Scientist: The target is nuclear transport factor 2 from Hydroidolina, and the binder is a 67-residue minibinder.

Target sequence: MDLQTAEAVAIAFCNHYYGMFDTDRSSLASLFYESSLMKFEGDTKIGVEAIMKKLLELPFKVVKHIPTTVDGQPTIDNGVLITVNGQLKTDDDPPHAFSEMFHLKNSGGGWIILNNAFRLSIHNS

Starting design: SLFERQLAALLAELAQTKRDFAQARIDAKSGGGTEQEVREAADRVYMVYIAIEDLKMDNAKEVARRQ

The predicted pose of the binder on its target:
Amino acid sequence: MDLQTAEAVAIAFCNHYYGMFDTDRSSLASLFYESSLMKFEGDTKIGVEAIMKKLLELPFKVVKHIPTTVDGQPTIDNGVLITVNGQLKTDDDPPHAFSEMFHLKNSGGGWIILNNAFRLSIHNS
Amino acid sequence: SLFERQLAALLAELAQTKRDFAQARIDAKSGGGTEQEVREAADRVYMVYIAIEDLKMDNAKEVARRQ
Repeated sequence: MDLQTAEAVAIAFCNHYYGMFDTDRSSLASLFYESSLMKFEGDTKIGVEAIMKKLLELPFKVVKHIPTTVDGQPTIDNGVLITVNGQLKTDDDPPHAFSEMFHLKNSGGGWIILNNAFRLSIHNS
Repeated sequence: SLFERQLAALLAELAQTKRDFAQARIDAKSGGGTEQEVREAADRVYMVYIAIEDLKMDNAKEVARRQ
């Protein structure tokens, strides 16, 4: 995969991912699979069941992701490495800066997340 | 072959969608376009890429079935 394609995939994937997350995050299950690994504020979750449990137990009713930078690059396994910085708004809380990473692989019918990492920026409080 | 003609058509479309994506990014930086237009152009590249990978997978399955 060339650089320009990876950059486009990163933008398109993040638009879809955050749209699904902010609308109904239960729909994200199809993007993970058996060996997917998520680091959420340092906590490790492995596999679709553990990952979805983590996402569904998050203590907010309304969420909005506002990505400000989305960077994509190809990986040697014909995947895409994505880094995101942006603002996260939950319920009536002040917005917080966040950073997120995805490692994607195409499975022929769509993109799957092999690795994810998410962190809030504590200096933004 | 049918596969080769279909692949060539999708590769040509991929090249066009990549040019459109590059132009959309230039336009957004210059104030002549929007970030929504960049996202739409990126989505078209993404969709064509998936179509190519689907075509390759379908062809590989057909080749394996004949062996």

How does the binder sit?

Colleague: Every structure and outcome here is computed, and nothing is measured. Two binder helices lie against a helical stretch of the target and the neighbouring strands and loops. On the first helix, K18 and R25 form salt bridges with target D2 and E7, while F21 rests on target Q4, E7, A8 and I11. On the second, R39, A42, D43, V45 and Y46 follow the target's helix. Binder Y46 and Y49 both meet target W111, and binder E53 and M57 reach target N106 and G108.

Scientist: Call the best design so far the reference. Does binding survive the swap A42M intact?

Colleague: No, it is predicted to weaken sharply. Binder A42, on the second helix, nestles against target A8 and I11. With methionine there, no reliable bound arrangement emerges. Alanine's side chain is just a methyl group, so the likely problem is lack of room.

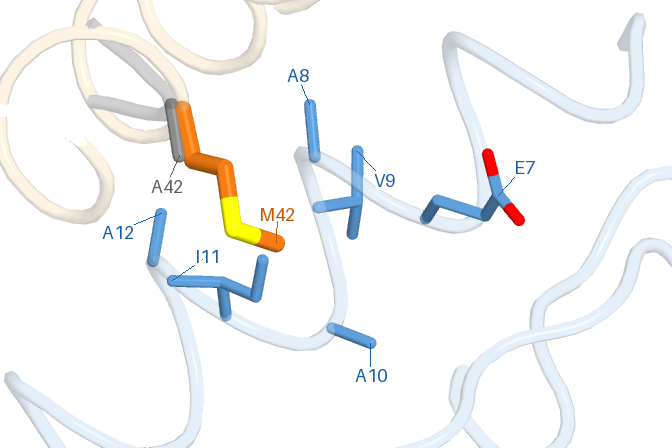
A42M laid onto the earlier pose, with the old side chain gray, the new one orange, and target residues including A8 and I11 blue. Each close-up shows one of several predicted models, with close polar atoms joined by dashes; the text follows the consensus of the predictions, so the two can differ.

Scientist: Is the E53K variant an improvement over the reference?

Colleague: No, the prediction is a setback. Binder E53, late in the second helix, lies against target N106, whereas lysine only grazes it. The reduced contact or the reversed charge could be responsible.

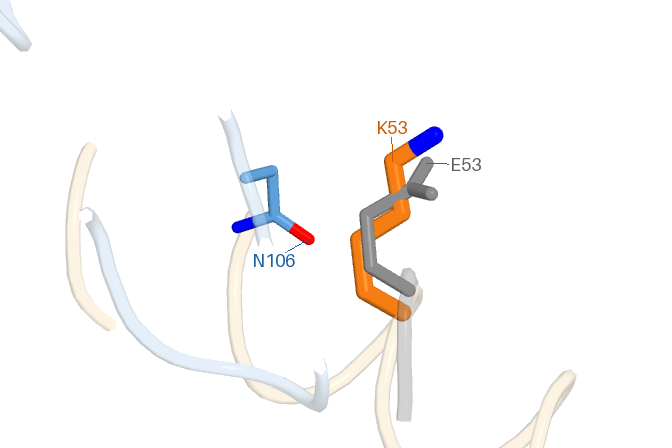
E53K beside target N106.

Scientist: Could A42L with E53T give the binder a tighter hold?

Colleague: No, a much looser hold is expected. The original residues meet target A8, I11 and N106, but this variant cannot be placed with confidence. Leucine may crowd position 42, as methionine seems to, though this step cannot separate the swaps.

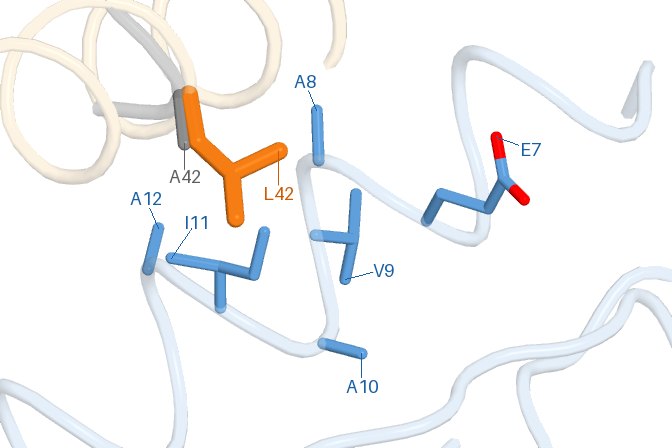
A42L laid onto the earlier pose near target A8, I11 and A12.

Scientist: Does D54V strengthen how the binder holds on?

Colleague: No, predicted binding stays roughly where it was. Binder D54, on the second helix, skims target loop residues G108 and G109, and valine skims only G109. Little contact is gained or lost, and the starting design remains the reference.

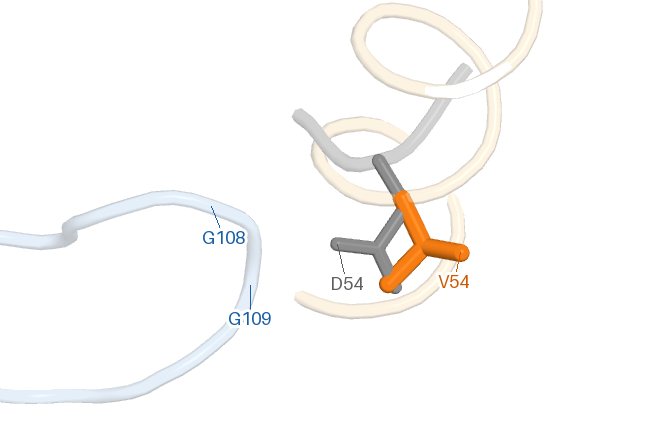
D54V beside target G108 and G109.

Scientist: Does binding come through E53D intact?

Colleague: No, it weakens in the prediction. Aspartate keeps the negative charge and still rests against target N106, so the contacts don't explain the loss. Its shorter reach may matter, since charge alone is evidently not enough.

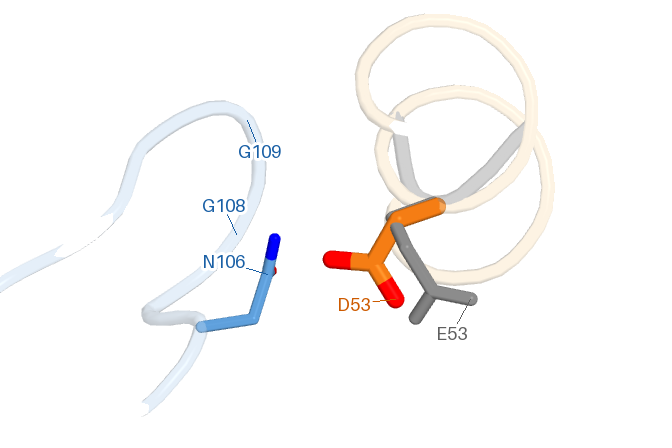
E53D with target N106, G108 and G109.

Scientist: Does A42N improve on the reference?

Colleague: No, it's a large predicted setback. Alanine's fit against target A8 and I11 gives way to an uncertain placement of the binder. Asparagine is polar, while methionine and leucine are hydrophobic, so extra size looks like the shared problem.

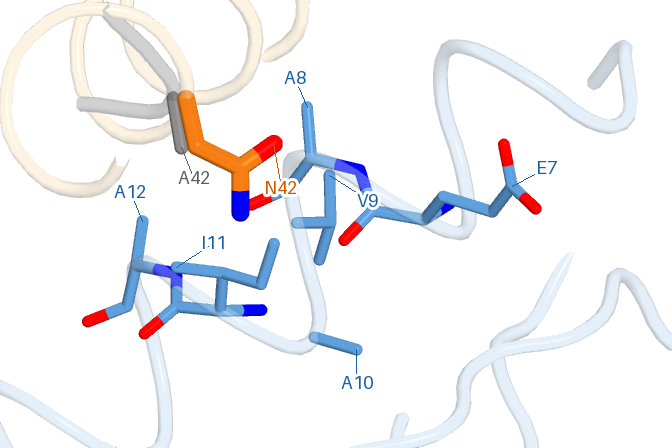
A42N laid onto the earlier pose along target E7 to A12.

Scientist: Could T17V together with R39I tighten the hold?

Colleague: Yes, the modelled hold is tighter, and both swaps enter the reference. Position 17, on the binder's first helix, makes no consistent target contact before or after. Position 39, on the second, meets target N15 as either arginine or isoleucine. A compact hydrophobic side chain may suit that stretch of helix better than a flexible charged one, but neither swap can be credited alone.

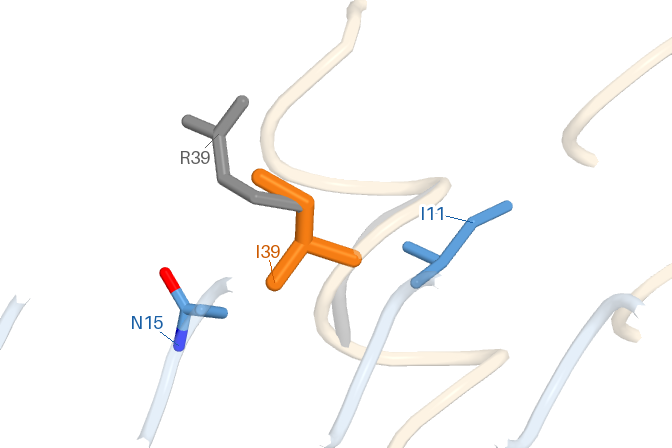
R39I with target I11 and N15.

Scientist: Does D54K strengthen binding?

Colleague: Yes, it strengthens predicted binding and is carried forward. In the current reference, binder D54 hydrogen-bonds to the backbone of target G109. Lysine gives that up and only brushes target G108 and G109, while binder Y49 gains contact with target N106. The helix may settle more favorably, but lysine's own contacts don't explain the gain.

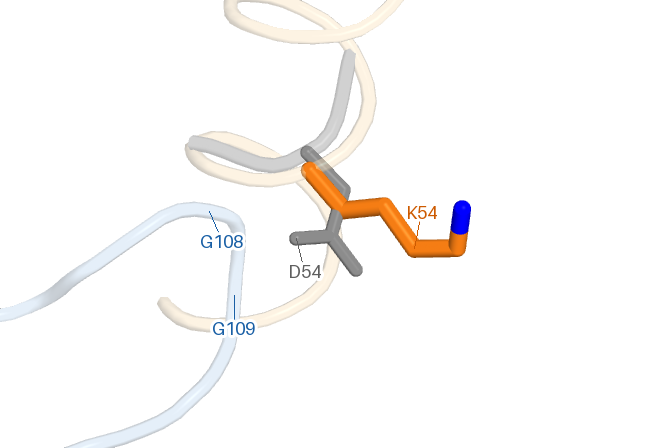
D54K near target G108 and G109.

Scientist: Does binding survive D43T plus Y49F intact?

Colleague: No, it is expected to weaken. Binder D43 hydrogen-bonds to target H16, whereas threonine merely grazes target A12. Phenylalanine at 49 keeps the ring's contacts with target M1, T5, N106 and W111 but loses the hydrogen bond to target N78, which binder E53 now makes instead. From this step alone, either lost bond could be the cause.

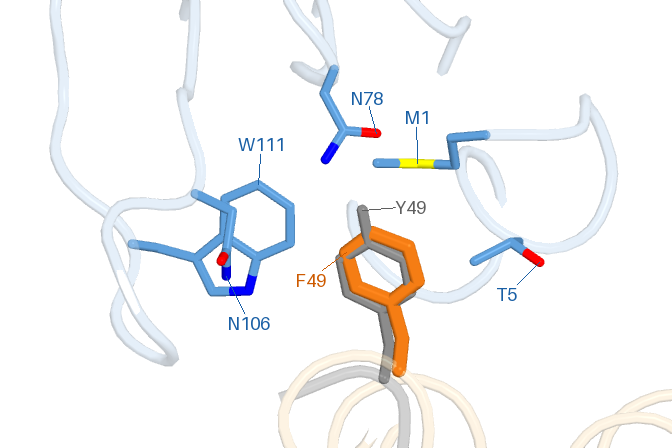
Y49F among target M1, T5, N78, N106 and W111.

Scientist: Is the variant with Y49H and E53Y an improvement?

Colleague: No, it is predicted to be far worse. Histidine at 49 keeps target T5 and W111 but loses M1, N106 and the bond to N78. Tyrosine at 53 spreads from target N106 onto G108 and G109. The smaller, more polar ring at 49 may fill its site poorly, though bulk at 53 could also hurt.

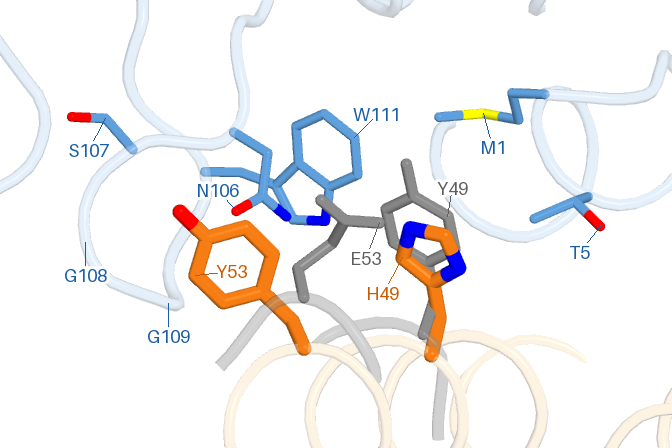
Y49H and E53Y with target residues including M1, T5, N106, G108 and W111.

Scientist: Could Y46M give a tighter hold?

Colleague: No, the computed hold is much looser. In the reference, binder Y46, midway along the second helix, spans target V9, A12, F13, H16 and W111. Methionine loses F13 and H16. A broad, rigid ring probably fits this partly aromatic surface in a way a thin, flexible chain cannot.

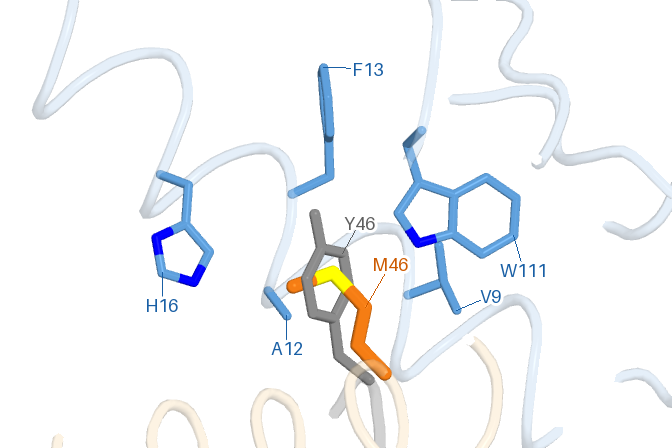
Y46M against target V9, A12, F13, H16 and W111.

Scientist: Does A42N strengthen binding when made on the current reference?

Colleague: No, predicted binding again gets much weaker. Alanine still sits against target A8 and I11, and asparagine again leaves no trustworthy placement. The swaps kept elsewhere apparently create no extra room here.

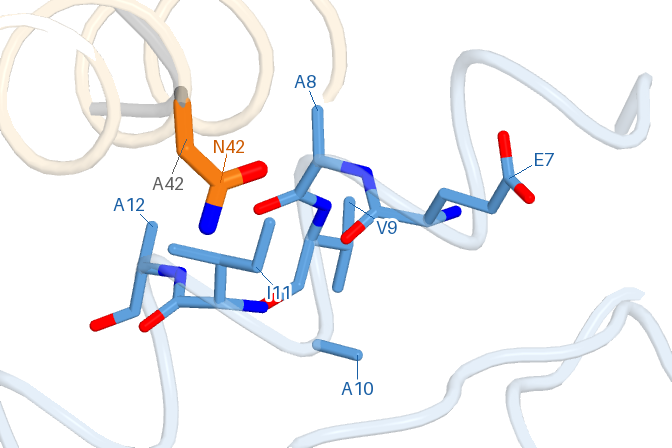
A42N laid onto the earlier pose beside target A8, I11 and their neighbours.

Scientist: Does binding withstand F21D with R25Q?

Colleague: No, it is predicted to weaken greatly, and the binder has no dependable position. These first-helix swaps remove both the ring covering target Q4, E7, A8 and I11 and the positive charge paired with E7. Aspartate might also repel that glutamate. The patch seems important, but each swap's share is unknown.

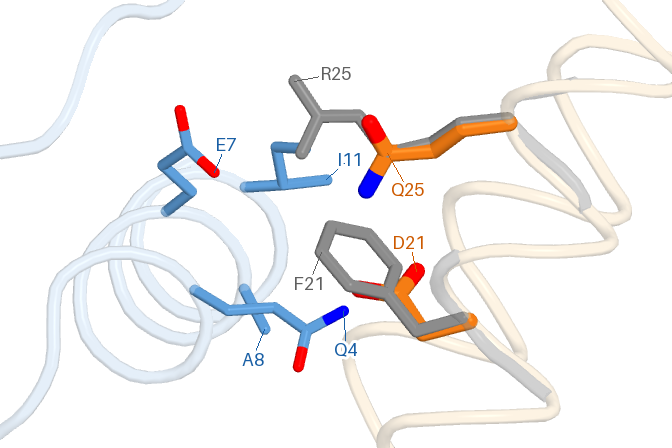
F21D and R25Q laid onto the earlier pose near target Q4, E7, A8 and I11.

Scientist: Is Y46V with E53F an improvement over the reference?

Colleague: No, it falls far behind in the prediction. Of the target residues under binder Y46, valine reaches only V9. Phenylalanine at 53 keeps target N106 and adds G108 and G109, but binder V45, Y49 and I50 lose target T5, N106 and W111, respectively. Losing the ring at 46 is a plausible cause, given Y46M, although E53F may contribute.

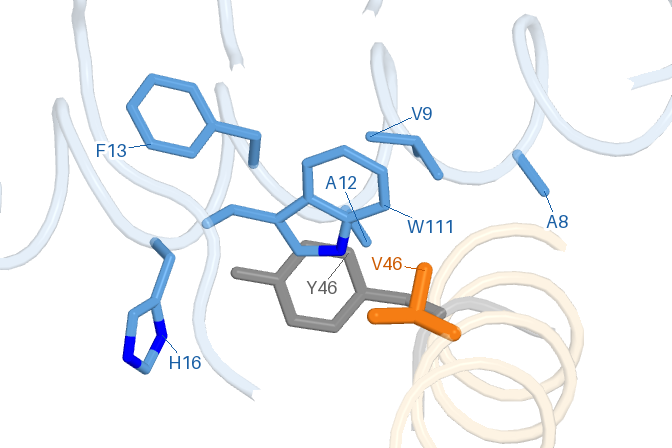
Y46V with target A8, V9, A12, F13, H16 and W111.

Scientist: Could Y49F alone tighten the hold?

Colleague: No, the expected hold stays similar, so tyrosine remains. Phenylalanine lies against the same target residues, including N78, and binder E53 takes over the hydrogen bond to N78. The hydroxyl therefore seems dispensable, which points to D43T as the likely liability in the earlier pair.

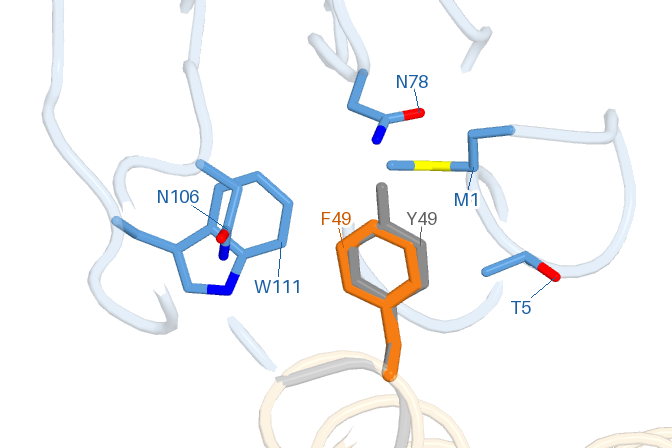
Y49F beside target M1, T5, N78, N106 and W111.

Scientist: Does Y49G strengthen the binder's grip?

Colleague: No, modelled binding gets weaker. Glycine gives up target M1, T5, N78 and W111 and scarcely reaches N106. Binder I50 and M57 pick up target G110 and S107, but binder K18 loses its backbone hydrogen bond with target Q4. Set beside Y49F, this suggests the ring is what counts, though glycine may also loosen the helix.

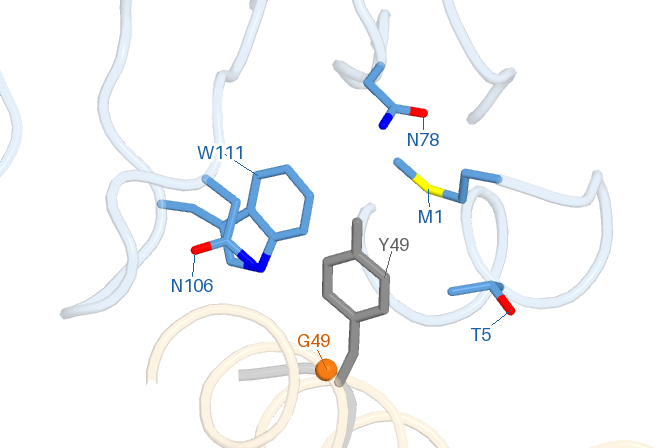
Y49G with target M1, T5, N78, N106 and W111.

Scientist: Does binding survive K29A intact?

Colleague: Yes, it is predicted to stay intact. This first-helix position has no lasting contact with the target as lysine or alanine, which probably explains the indifference. The reference keeps K29.

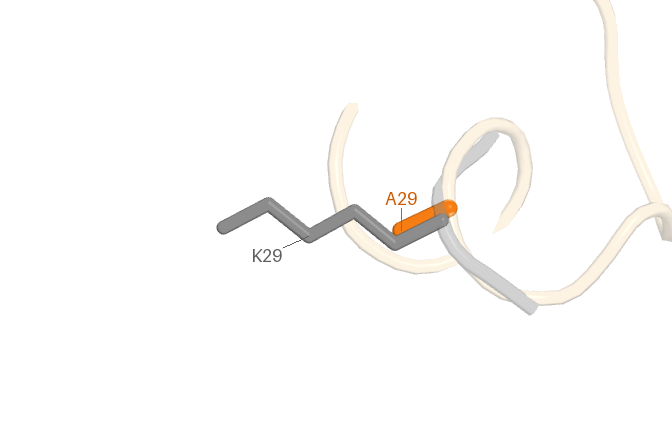
K29A, with no target residue close enough to be drawn.

Scientist: Is the D43L variant an improvement?

Colleague: No, it loses ground in the prediction. Leucine cannot make aspartate's hydrogen bond to target H16 and only brushes target A12, while binder Y49 slips off target N106. Together with D43T, this suggests position 43 needs a polar group that can reach the histidine.

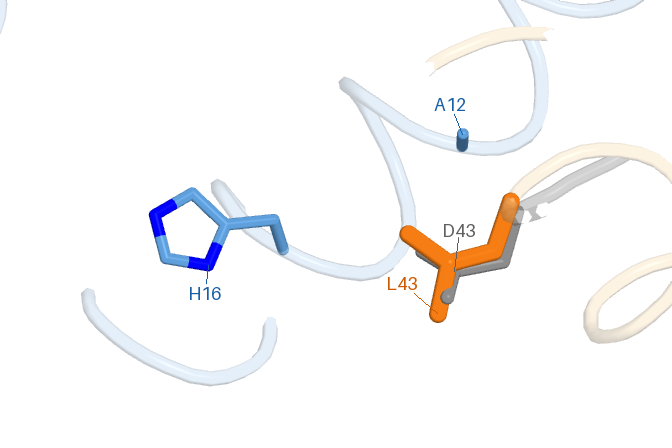
D43L near target A12 and H16.

Scientist: Could I50N give the binder a tighter hold?

Colleague: Yes, a tighter hold is predicted, and the swap is kept. Binder I50, on the second helix, leans on target G109 and W111. Asparagine keeps the G109 contact and hydrogen-bonds to target N106 and W111. Its amide can both donate and accept hydrogen bonds, which probably satisfies polar groups that isoleucine could only cover.

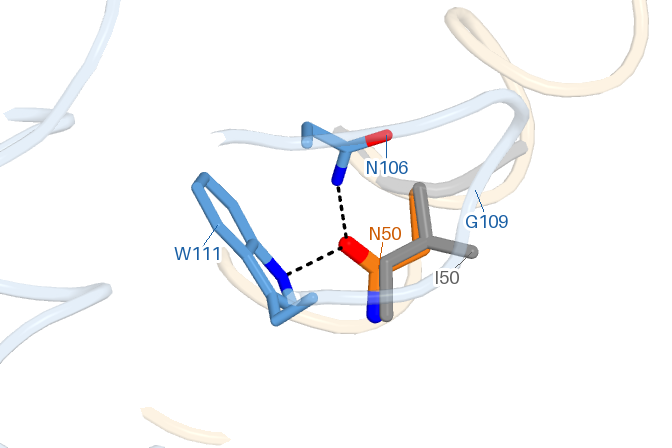
I50N with target N106, G109 and W111.

Scientist: Which design comes out best overall?

Colleague: The one carrying T17V, R39I, I50N and D54K. It is predicted to bind far better than the start, with a confidently modelled interface.

Final design: SLFERQLAALLAELAQVKRDFAQARIDAKSGGGTEQEVIEAADRVYMVYNAIEKLKMDNAKEVARRQ

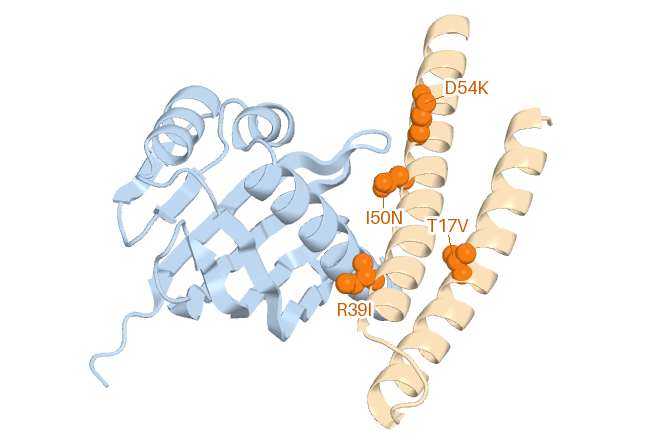
The whole final complex, with the target pale blue, the binder pale orange, and side chains that differ from the start as orange spheres.

Scientist: So what does this target want from a binder?

Colleague: The predictions favor a close fit along the target's helix, with a tiny alanine at binder position 42 against target A8 and I11. They favor aromatic rings nearby: tyrosine at 46, spanning target F13, H16 and W111, and tyrosine or phenylalanine at 49. Binder F21 and R25 supply a ring and a salt bridge around target E7, though they are tested only together.

Around that core, the predictions prefer well-placed polar groups: aspartate at 43 for target H16, asparagine at 50 for target N106 and W111, and glutamate at 53 over lysine or aspartate. Lysine at 54 is favored for unclear reasons, and binder V17 and I39 are supported only as a pair. The predictions argue against enlarging position 42, removing the ring at 46 or 49, and giving up the hydrogen bond to target H16.